Mutating a nanobody against a response regulator receiver domain

The target, a response regulator receiver domain-containing protein from Pseudomonadaceae: MNKILLIDDDEDILVELQESMMLLGFVCRCASNAKLALIELDRNPDIALIISDLRMPDQSGLRLLQILNERYTEGHRIPIIITSGHADMDDVITLFRNGAADFLPKPIHYEHLVEQLKRFFPEHQMG

The starting nanobody: EVQLVESGGGVVQPGGSLRLSCVASRIDVKYNGMAWYRQTPGNQRDWLATIISSGGTFYADSVKGRFTVSRDNAKNTVYLQMNSLRPEDTALYYCRDVNYGYWGQGTLVTVSS

Here is the predicted structure of the unmutated complex.
């Protein structure tokens, strides 16, 4: 079973997303900052998708994206979706310049989450 | 294994146009975002454009308005239409799978008078 890493400094958002993911049949790991996210990645080699807030207290989701691009070789990257409530077009362009797989504005609607998960996990049965 | 094969590069005059193609194997462009990059000798690859799985497109400022990314899901192919070409557009052009980071081998574009 592929795992999903959820990264956001707002614990209420993490709980809400984790509950939505569990209903869809996904196992999730959660991290409240970039440092903890990297520990989760080291401990869980079966993480197959990262959904990260853009703004976090220790490092931005942009910086995390850059670190992970340096860490993973060709073909072994984990797709990263960035979420934010306050991204402008320059932020969005910068995310795609740095290889983000997608961007989801907050609030994340359940239907849009399902659509994204089907694209990343087309063989996963969601119910 | 995933393969990305670029084609359509060549020599073109300034102000000219060229269409690059990227044919993907064992990855579905319908479900994966795809991006175009270019590289000049001694430099890192520069991002140019991305088409995400939903069909949205995003461009670097240096090419916005001159380059257009598109795809044909039936042919599993992504295109880069390059118009109003300039000598500084001379580079090796790569396509890339955004999800997993696979690269093509590149196709050379030379813009010279």
């Amino acid at each position: 079973m592929n795992k999903i890493l959820l990264i956001d400094d707002d614990e209420d958002i993490l709980v809400e997303l984790q509950e939505s993911m569990m209903l869809l049949g996904f196992v999730c790991r959660c991290a409240s900052n970039a440092k903890l996210a990297l520990i989760e990645l080291d401990r869980n080699p079966d993480i197959a998708l990262i959904i990260s807030d853009l703004r976090m207290p220790d490092q931005s989701g942009l910086r995390l994206l850059q670190i992970l691009n340096e860490r993973y070789t060709e073909g072994h990257r984990i797709p990263i979706i960035i979420t934010s409530g306050h991204a402008d077009m320059d932020d969005v362009i910068t995310l795609f310049r740095n290889g983000a797989a997608d961007f989801l504005p907050k609030p994340i609607h359940y239907e849009h989450l399902v659509e994204q998960l089907k694209r990343f996990f087309p063989e996963h049965q969601m119910g | 294994e995933v393969q990305l094969v670029e084609s359509g590069g060549g020599v073109v005059q300034p102000g000219g146009s060229l269409r690059l193609s990227c044919v993907a194997s064992r990855i579905d462009v319908k479900y994966n975002g795809m991006a175009w990059y270019r590289q000049t000798p001694g430099n890192q690859r520069d991002w140019l454009a991305t088409i995400i799985s939903s069909g949205g497109t995003f461009y670097a400022d240096s090419v916005k308005g001159r380059f257009t990314v598109s795809r044909d899901n039936a042919k599993n192919t992504v295109y880069l239409q390059m118009n109003s070409l300039r000598p500084e557009d001379t580079a090796l052009y790569y396509c890339r799978d955004v999800n997993y980071g696979y690269w093509g081998q590149g196709t050379l574009v030379t813009v010279s008078s």

The nanobody starts against a mixed surface. Its CDR2 and framework Trp47 cover a hydrophobic helical patch made of target Val92, Ile93 and Phe96. CDR3 follows the target loop from Gly75 to Pro79, while CDR1 and CDR2 both reach target Arg119.

All structures and outcomes here are computed, so experiments might show different effects on binding. Each mutant is built on, and compared with, the template, meaning the best design so far. Mutations are always in the nanobody, and both chains are numbered sequentially, without an antibody numbering scheme.

Mutant 1. In CDR1, Tyr31 rests against target Arg119; in CDR2, Phe58 lies on target Val92 and Phe96. What follows from p.Tyr31Asp and p.Phe58Ile? Prediction: The mutant ranks lower and is set aside. No reliable binding pose emerges. Aspartate could in principle pair with arginine, but removing both aromatic rings may cost too much packing surface.

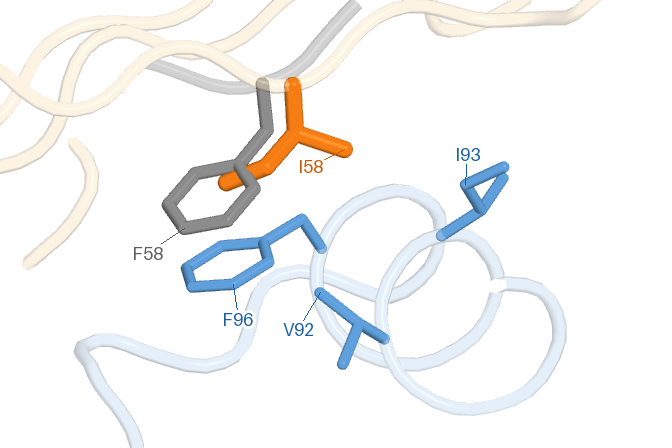
The p.Phe58Ile mutation beside target Val92, Ile93 and Phe96, with the old side chain gray, the new one orange and target residues blue. The close-ups each come from a single predicted structure, whose polar contacts are dashed; the text follows the consensus of the predictions, so the two can differ.

Mutant 2. CDR2 Tyr59 only grazes target Ile93, and CDR3 Tyr100 sits against target Pro79. How does the design fare with p.Tyr59Phe and p.Tyr100Lys? Prediction: It ranks far higher and becomes the template. Phe59 stays peripheral, whereas Lys100 lies against target Gly75 and forms backbone-to-backbone hydrogen bonds with Gly75 and Arg77. CDR3 may be seated better on that loop, although neither mutation is tested alone.

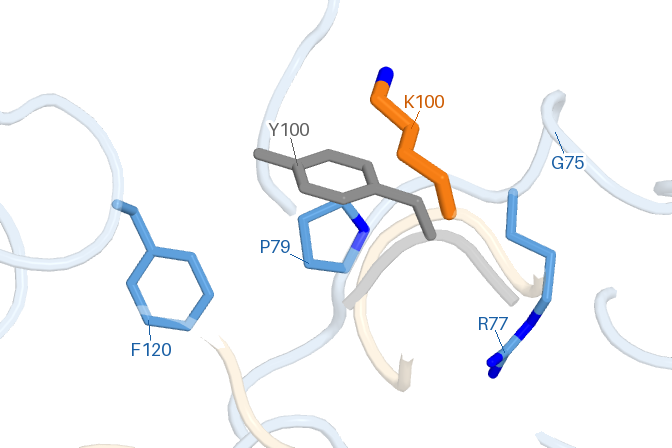
The p.Tyr100Lys mutation with target Gly75, Arg77, Pro79 and Phe120.

Mutant 3. Ile52 and Phe58 of CDR2 both contact target Phe96, and Phe58 also meets Val92. What happens when p.Ile52Phe and p.Phe58Leu move the ring from one position to the other? Prediction: The effect is strongly negative, so the template stands. The nanobody docks differently, with Phe52 on target Glu16 and Glu19 and Leu58 on target Tyr110. The original patch probably needs a particular shape as well as hydrophobicity.

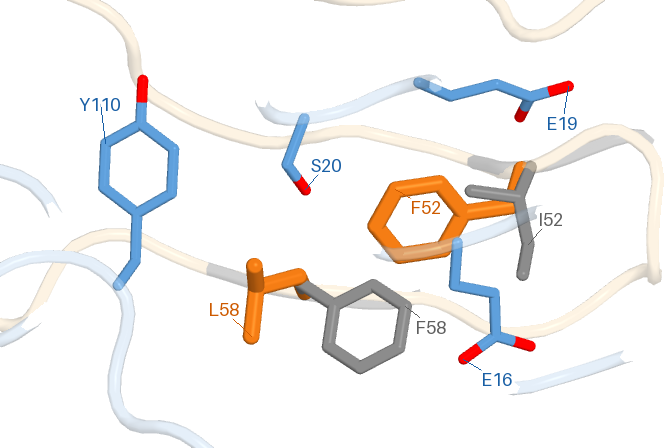
The p.Ile52Phe and p.Phe58Leu mutations near target Glu16, Glu19, Ser20 and Tyr110, with the template superimposed on the mutant's pose.

Mutant 4. Tyr31 touches target Arg119 and Pro122, and Phe59 skims target Ile93. In CDR3, Val98 contacts target Ala101 and makes a backbone hydrogen bond to Arg77, while Tyr102 covers target Glu74 and Gly75. Where do p.Tyr31Asp, p.Phe59Ala, p.Val98His and p.Tyr102Leu leave the design? Prediction: It ranks much lower and is dropped. His98 keeps the Arg77 bond, touches target Gly99 and bonds to the backbone of target Ala100; Ser53 gains contacts with target Asp102 and Arg119. However, Asp31 loses Pro122, His98 loses Ala101 and Leu102 loses Gly75. The lost packing may outweigh the new hydrogen bonds.

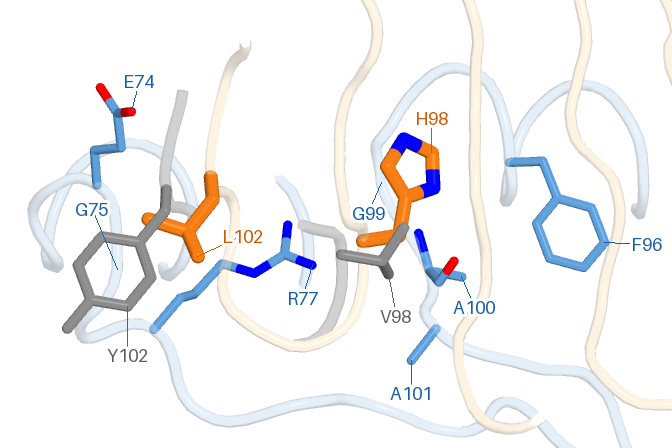
The p.Val98His and p.Tyr102Leu mutations with target Glu74, Gly75, Arg77, Gly99, Ala100 and Ala101.

Mutant 5. Lys30 in CDR1 has no lasting target contact. Ile52 touches target Phe96, Phe58 touches Val92 and Phe96, and Phe59 brushes Ile93. What comes of p.Lys30Arg, p.Ile52Val, p.Phe58Tyr and p.Phe59Met? Prediction: The effect is positive, and all four pass into the template. Val52 keeps target Phe96 and adds Asp102, while Tyr58 spans target Val92, Ile93 and Phe96. Arg30 and Met59 stay as uninvolved as their predecessors. A closer CDR2 fit is plausible, but the credit belongs to the group.

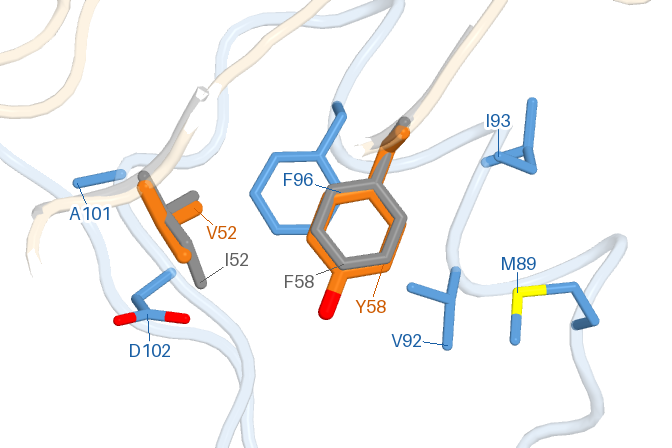
The p.Phe58Tyr and p.Ile52Val mutations with target Val92, Ile93, Phe96 and Asp102.

Mutant 6. Ser54 in CDR2 lightly touches target Arg119, and Arg96 in CDR3 sits near the like charge of target Arg77. What is the effect of p.Ser54Asp and p.Arg96Tyr? Prediction: Negative, and neither is kept. Asp54 and Tyr96 merely graze those arginines, and Lys100 loses its packing on target Gly75. Removing a repulsion looks helpful, but Arg96 may also support the shape of CDR3.

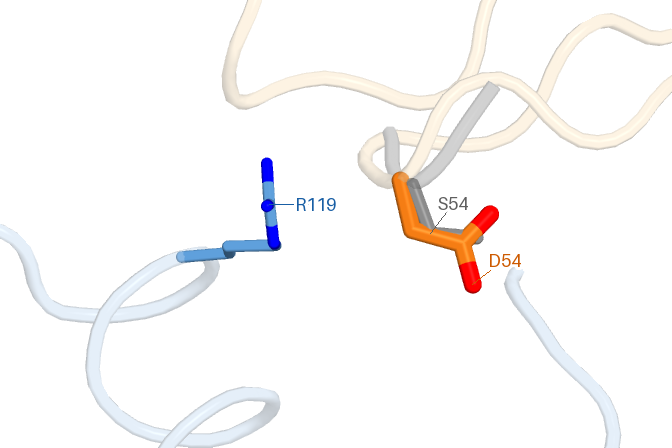
The p.Ser54Asp mutation beside target Arg119.

Mutant 7. Val52 contacts target Phe96 and Asp102, and Tyr58 covers the helical patch. Asn99 meets target Pro79 and Phe120, while Lys100 bonds to the target backbone from Gly75 to Arg77. How do p.Val52Ile, p.Tyr58Leu, p.Asn99Ile and p.Lys100Asn compare? Prediction: This mutant ranks far below the template, which is retained. It has no dependable pose. Altering CDR2 and CDR3 together may loosen both footholds, but no single mutation can be blamed.

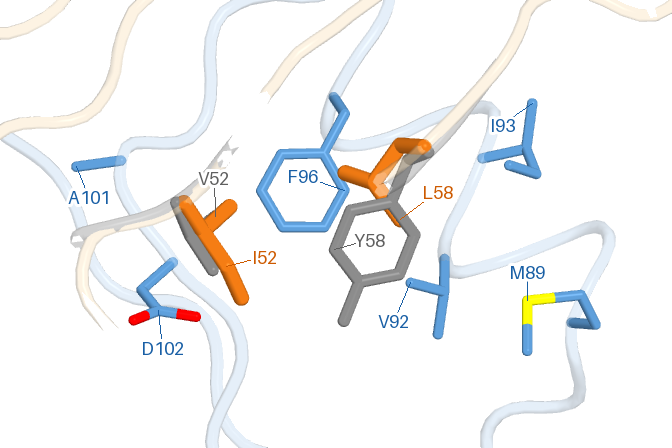
The p.Tyr58Leu and p.Val52Ile mutations near target Val92, Ile93, Phe96 and Asp102, overlaid on the template's pose.

Mutant 8. Ser54 sits at the fringe of target Arg119, and Lys100 runs along target Gly75, His76 and Arg77. What do p.Ser54Phe and p.Lys100Asn do? Prediction: The effect is large and negative, and the pair is discarded. Again the pose is uncertain. Phenylalanine may crowd the edge of the interface, or the shorter asparagine may seat CDR3 less well.

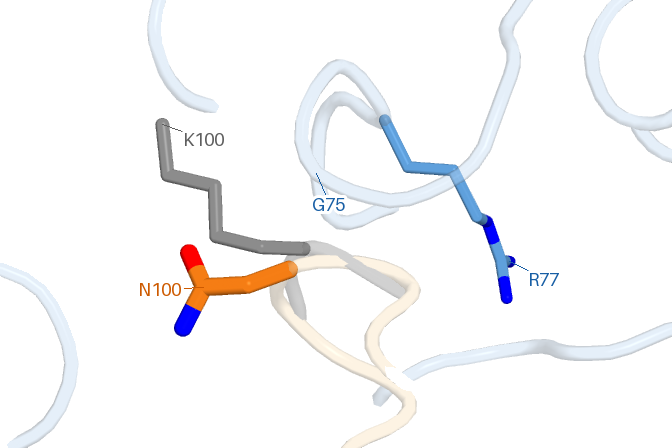
The p.Lys100Asn mutation near target Gly75 and Arg77, overlaid on the template's pose.

Mutant 9. Ser53 in CDR2 leans on target Arg119, and Tyr58 lies across target Val92, Ile93 and Phe96. Do p.Ser53Thr and p.Tyr58Ala move the design up or down? Prediction: It ranks much lower, leaving the template unchanged. Ala58 reaches only target Phe96, Thr53 hardly meets Arg119, and Tyr31 loses that arginine. A methyl group probably cannot cover the hydrophobic surface that a ring does.

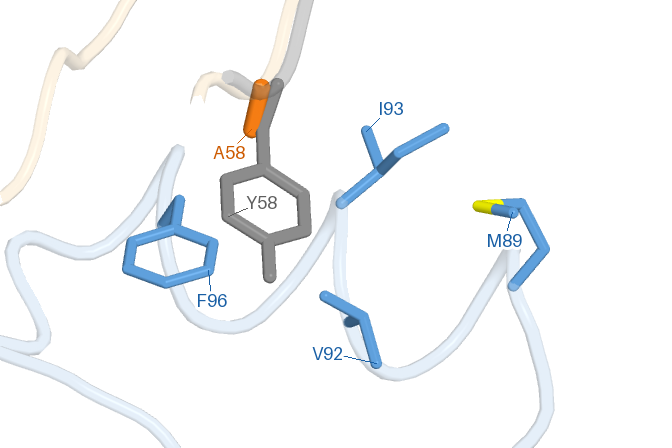
The p.Tyr58Ala mutation with target Met89, Val92, Ile93 and Phe96.

Mutant 10. Tyr58 occupies the helical patch, with Met59 just brushing target Ile93. Asn99 contacts target Pro79 and Phe120, and Lys100 holds the target's Gly75 loop. What results from p.Tyr58Asp, p.Met59Arg, p.Asn99Tyr and p.Lys100Ile? Prediction: A strongly negative effect rules the set out. No pose is trustworthy. Placing charged aspartate against hydrophobic residues is a likely cost, though the other mutations may contribute.

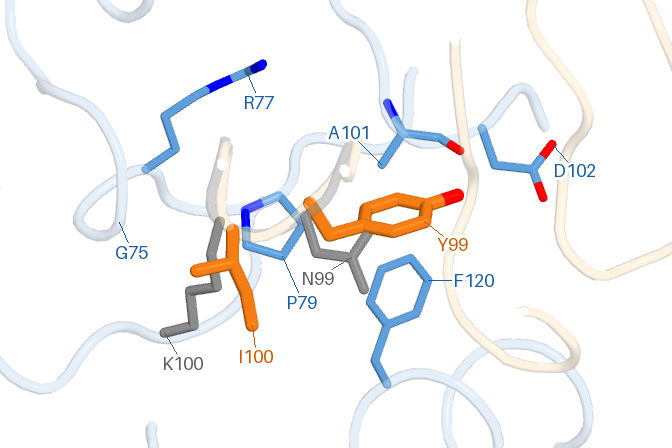
The p.Asn99Tyr and p.Lys100Ile mutations near target Gly75, Arg77, Pro79 and Phe120, overlaid on the template's pose.

Mutant 11. Tyr58 contacts target Val92, Ile93 and Phe96, and Lys100 bonds to the backbone of target Gly75, His76 and Arg77. What if p.Tyr58Phe and p.Lys100Tyr restore the starting residues? Prediction: The mutant ranks far lower, so Tyr58 and Lys100 stay. Phe58 keeps the patch and adds target Met89. Tyr100 regains target Pro79 and keeps the Gly75 and Arg77 bonds, losing the one to His76. These contacts hardly explain so large a drop, and they show that such backbone bonding is not unique to lysine.

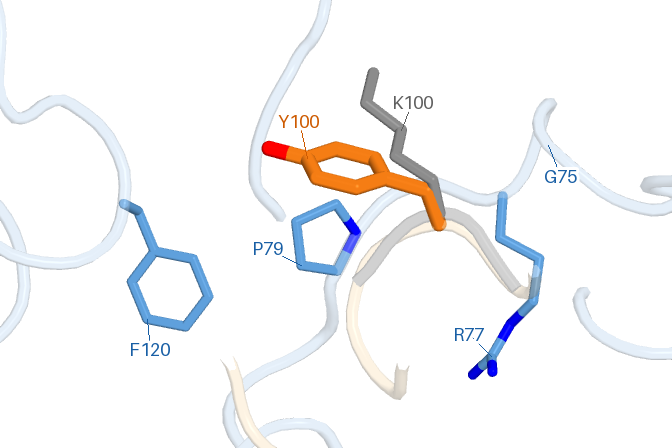
The p.Lys100Tyr mutation with target Gly75, Arg77, Pro79 and Phe120.

Mutant 12. Gly33 in CDR1 makes no consistent target contact, and Ser53 rests on target Arg119. How do p.Gly33Ser and p.Ser53Thr affect the design? Prediction: It ranks higher and takes over as the template. Ser33 touches target Ala101 and hydrogen-bonds to its backbone, while Thr53 maintains the Arg119 contact. A small hydroxyl side chain at 33 seems to use empty space, though its share of the gain is not isolated.

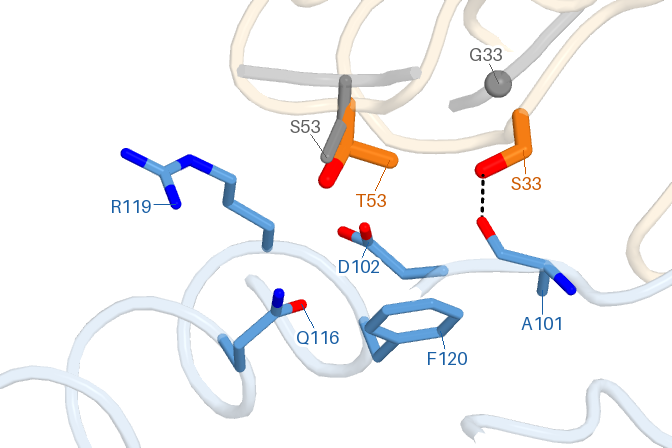
The p.Ser53Thr and p.Gly33Ser mutations with target Ala101, Asp102 and Arg119.

Mutant 13. Ser33 bonds to the backbone of target Ala101, and Tyr58 covers the helical patch. What do p.Ser33Tyr and p.Tyr58Phe bring? Prediction: The effect is strongly negative, and neither is carried forward. No convincing pose is found. Phenylalanine at 58 is compatible with this site in earlier designs, so crowding by the large Tyr33 is the likelier cause.

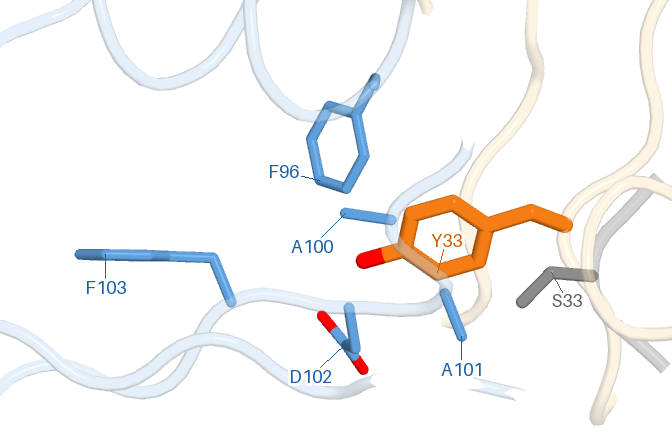
The p.Ser33Tyr mutation near target Phe96, Ala101 and Asp102, overlaid on the template's pose.

Mutant 14. Asn99 lies against target Pro79 and Phe120, and Tyr102 against target Glu74 and Gly75. How does CDR3 respond to p.Asn99Gln and p.Tyr102Lys? Prediction: The design ranks much lower, and the template holds. Gln99 keeps the same partners, and Lys102 forms a salt bridge with target Glu74. Yet Lys102 misses target Gly75, and Lys100 loses its Gly75 packing and its bonds to His76 and Arg77. The salt bridge apparently cannot make up for a looser hold on the loop.

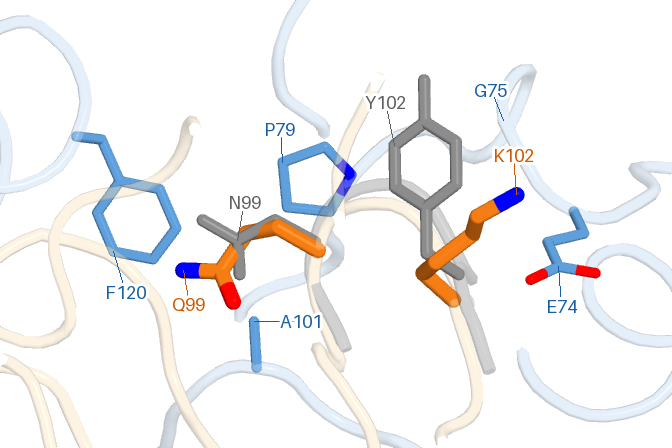
The p.Asn99Gln and p.Tyr102Lys mutations with target Glu74, Gly75, Pro79 and Phe120.

Mutant 15. Thr50 in CDR2 contacts target Phe96, and Tyr102 covers target Glu74 and Gly75. What is the outcome of p.Thr50Ile and p.Tyr102Ser? Prediction: Ranking far lower, this mutant is passed over. The pose changes, with Ile50 on target Met89 and Val92 and Ser102 making no stable contact. Extra bulk beside Phe96, loss of the ring at 102, or both may displace the nanobody.

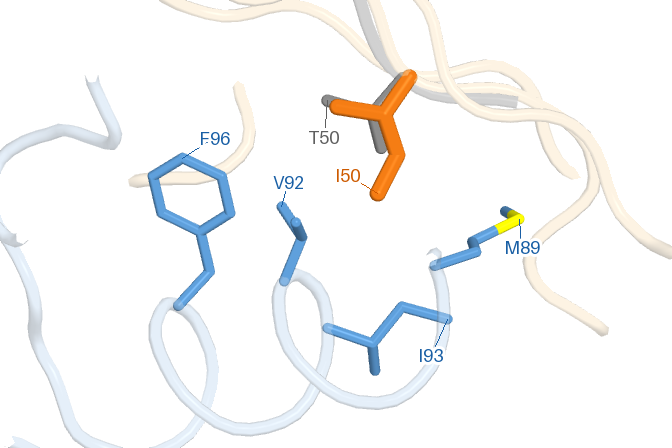
The p.Thr50Ile mutation near target Met89, Val92, Ile93 and Phe96, with the template superimposed on the mutant's pose.

Mutant 16. Tyr31 rests on target Arg119 and Pro122, while Val98 touches target Ala101 and makes a backbone bond to Arg77. What follows from p.Tyr31Ile and p.Val98Asp? Prediction: The effect is large and negative, so the template remains. The pose cannot be assigned with confidence. Aspartate may suit the nonpolar contact with Ala101 poorly, and isoleucine lacks tyrosine's flat face for Arg119.

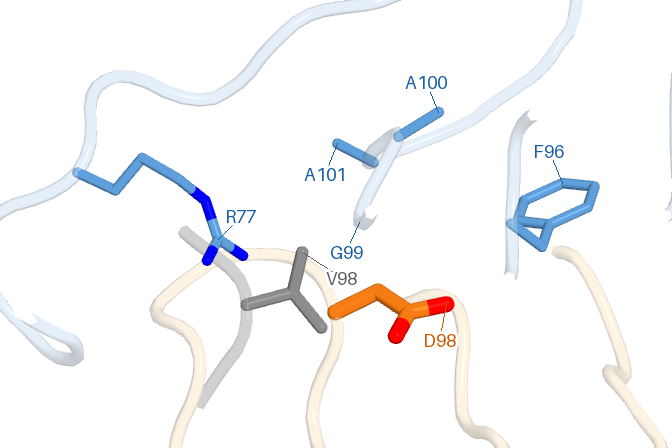
The p.Val98Asp mutation near target Arg77, Phe96 and Ala101, overlaid on the template's pose.

The best design is mutant 12, which ranks far higher than the start and has a confidently predicted interface. Relative to the start, it carries p.Lys30Arg, p.Gly33Ser, p.Ile52Val, p.Ser53Thr, p.Phe58Tyr, p.Tyr59Met and p.Tyr100Lys.

Its sequence: EVQLVESGGGVVQPGGSLRLSCVASRIDVRYNSMAWYRQTPGNQRDWLATIVTSGGTYMADSVKGRFTVSRDNAKNTVYLQMNSLRPEDTALYYCRDVNKGYWGQGTLVTVSS

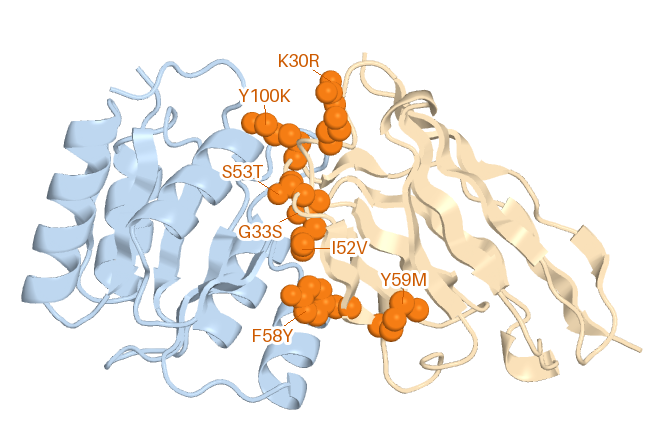
The final complex, with the target pale blue, the nanobody pale orange and side chains that differ from the start as orange spheres.

What does this target want from a binder? Because mutations always come in groups, the preferences are inferences. On target Val92, Ile93 and Phe96, the predictions favor aromatic cover from nanobody Trp47 and Tyr58, with compact Thr50 and Val52 alongside. Along the target loop from Glu74 to Pro79, they favor backbone hydrogen bonding from Val98, Lys100 and framework Trp103, supported by packing from Asn99 and Tyr102. Target Ala101 suits a small hydrogen-bonding residue at nanobody position 33, and target Arg119 suits Tyr31 with the small Thr53 and Ser54. Nanobody positions 30 and 59 contribute little direct contact.

The predictions disfavor sets that remove the rings at nanobody positions 31, 58 or 102, put large side chains at 33, 52 or 54, or replace Lys100 with asparagine, isoleucine or tyrosine. They also give no support to adding charges simply because an opposite charge is near: here, close packing and backbone pairing appear to matter more.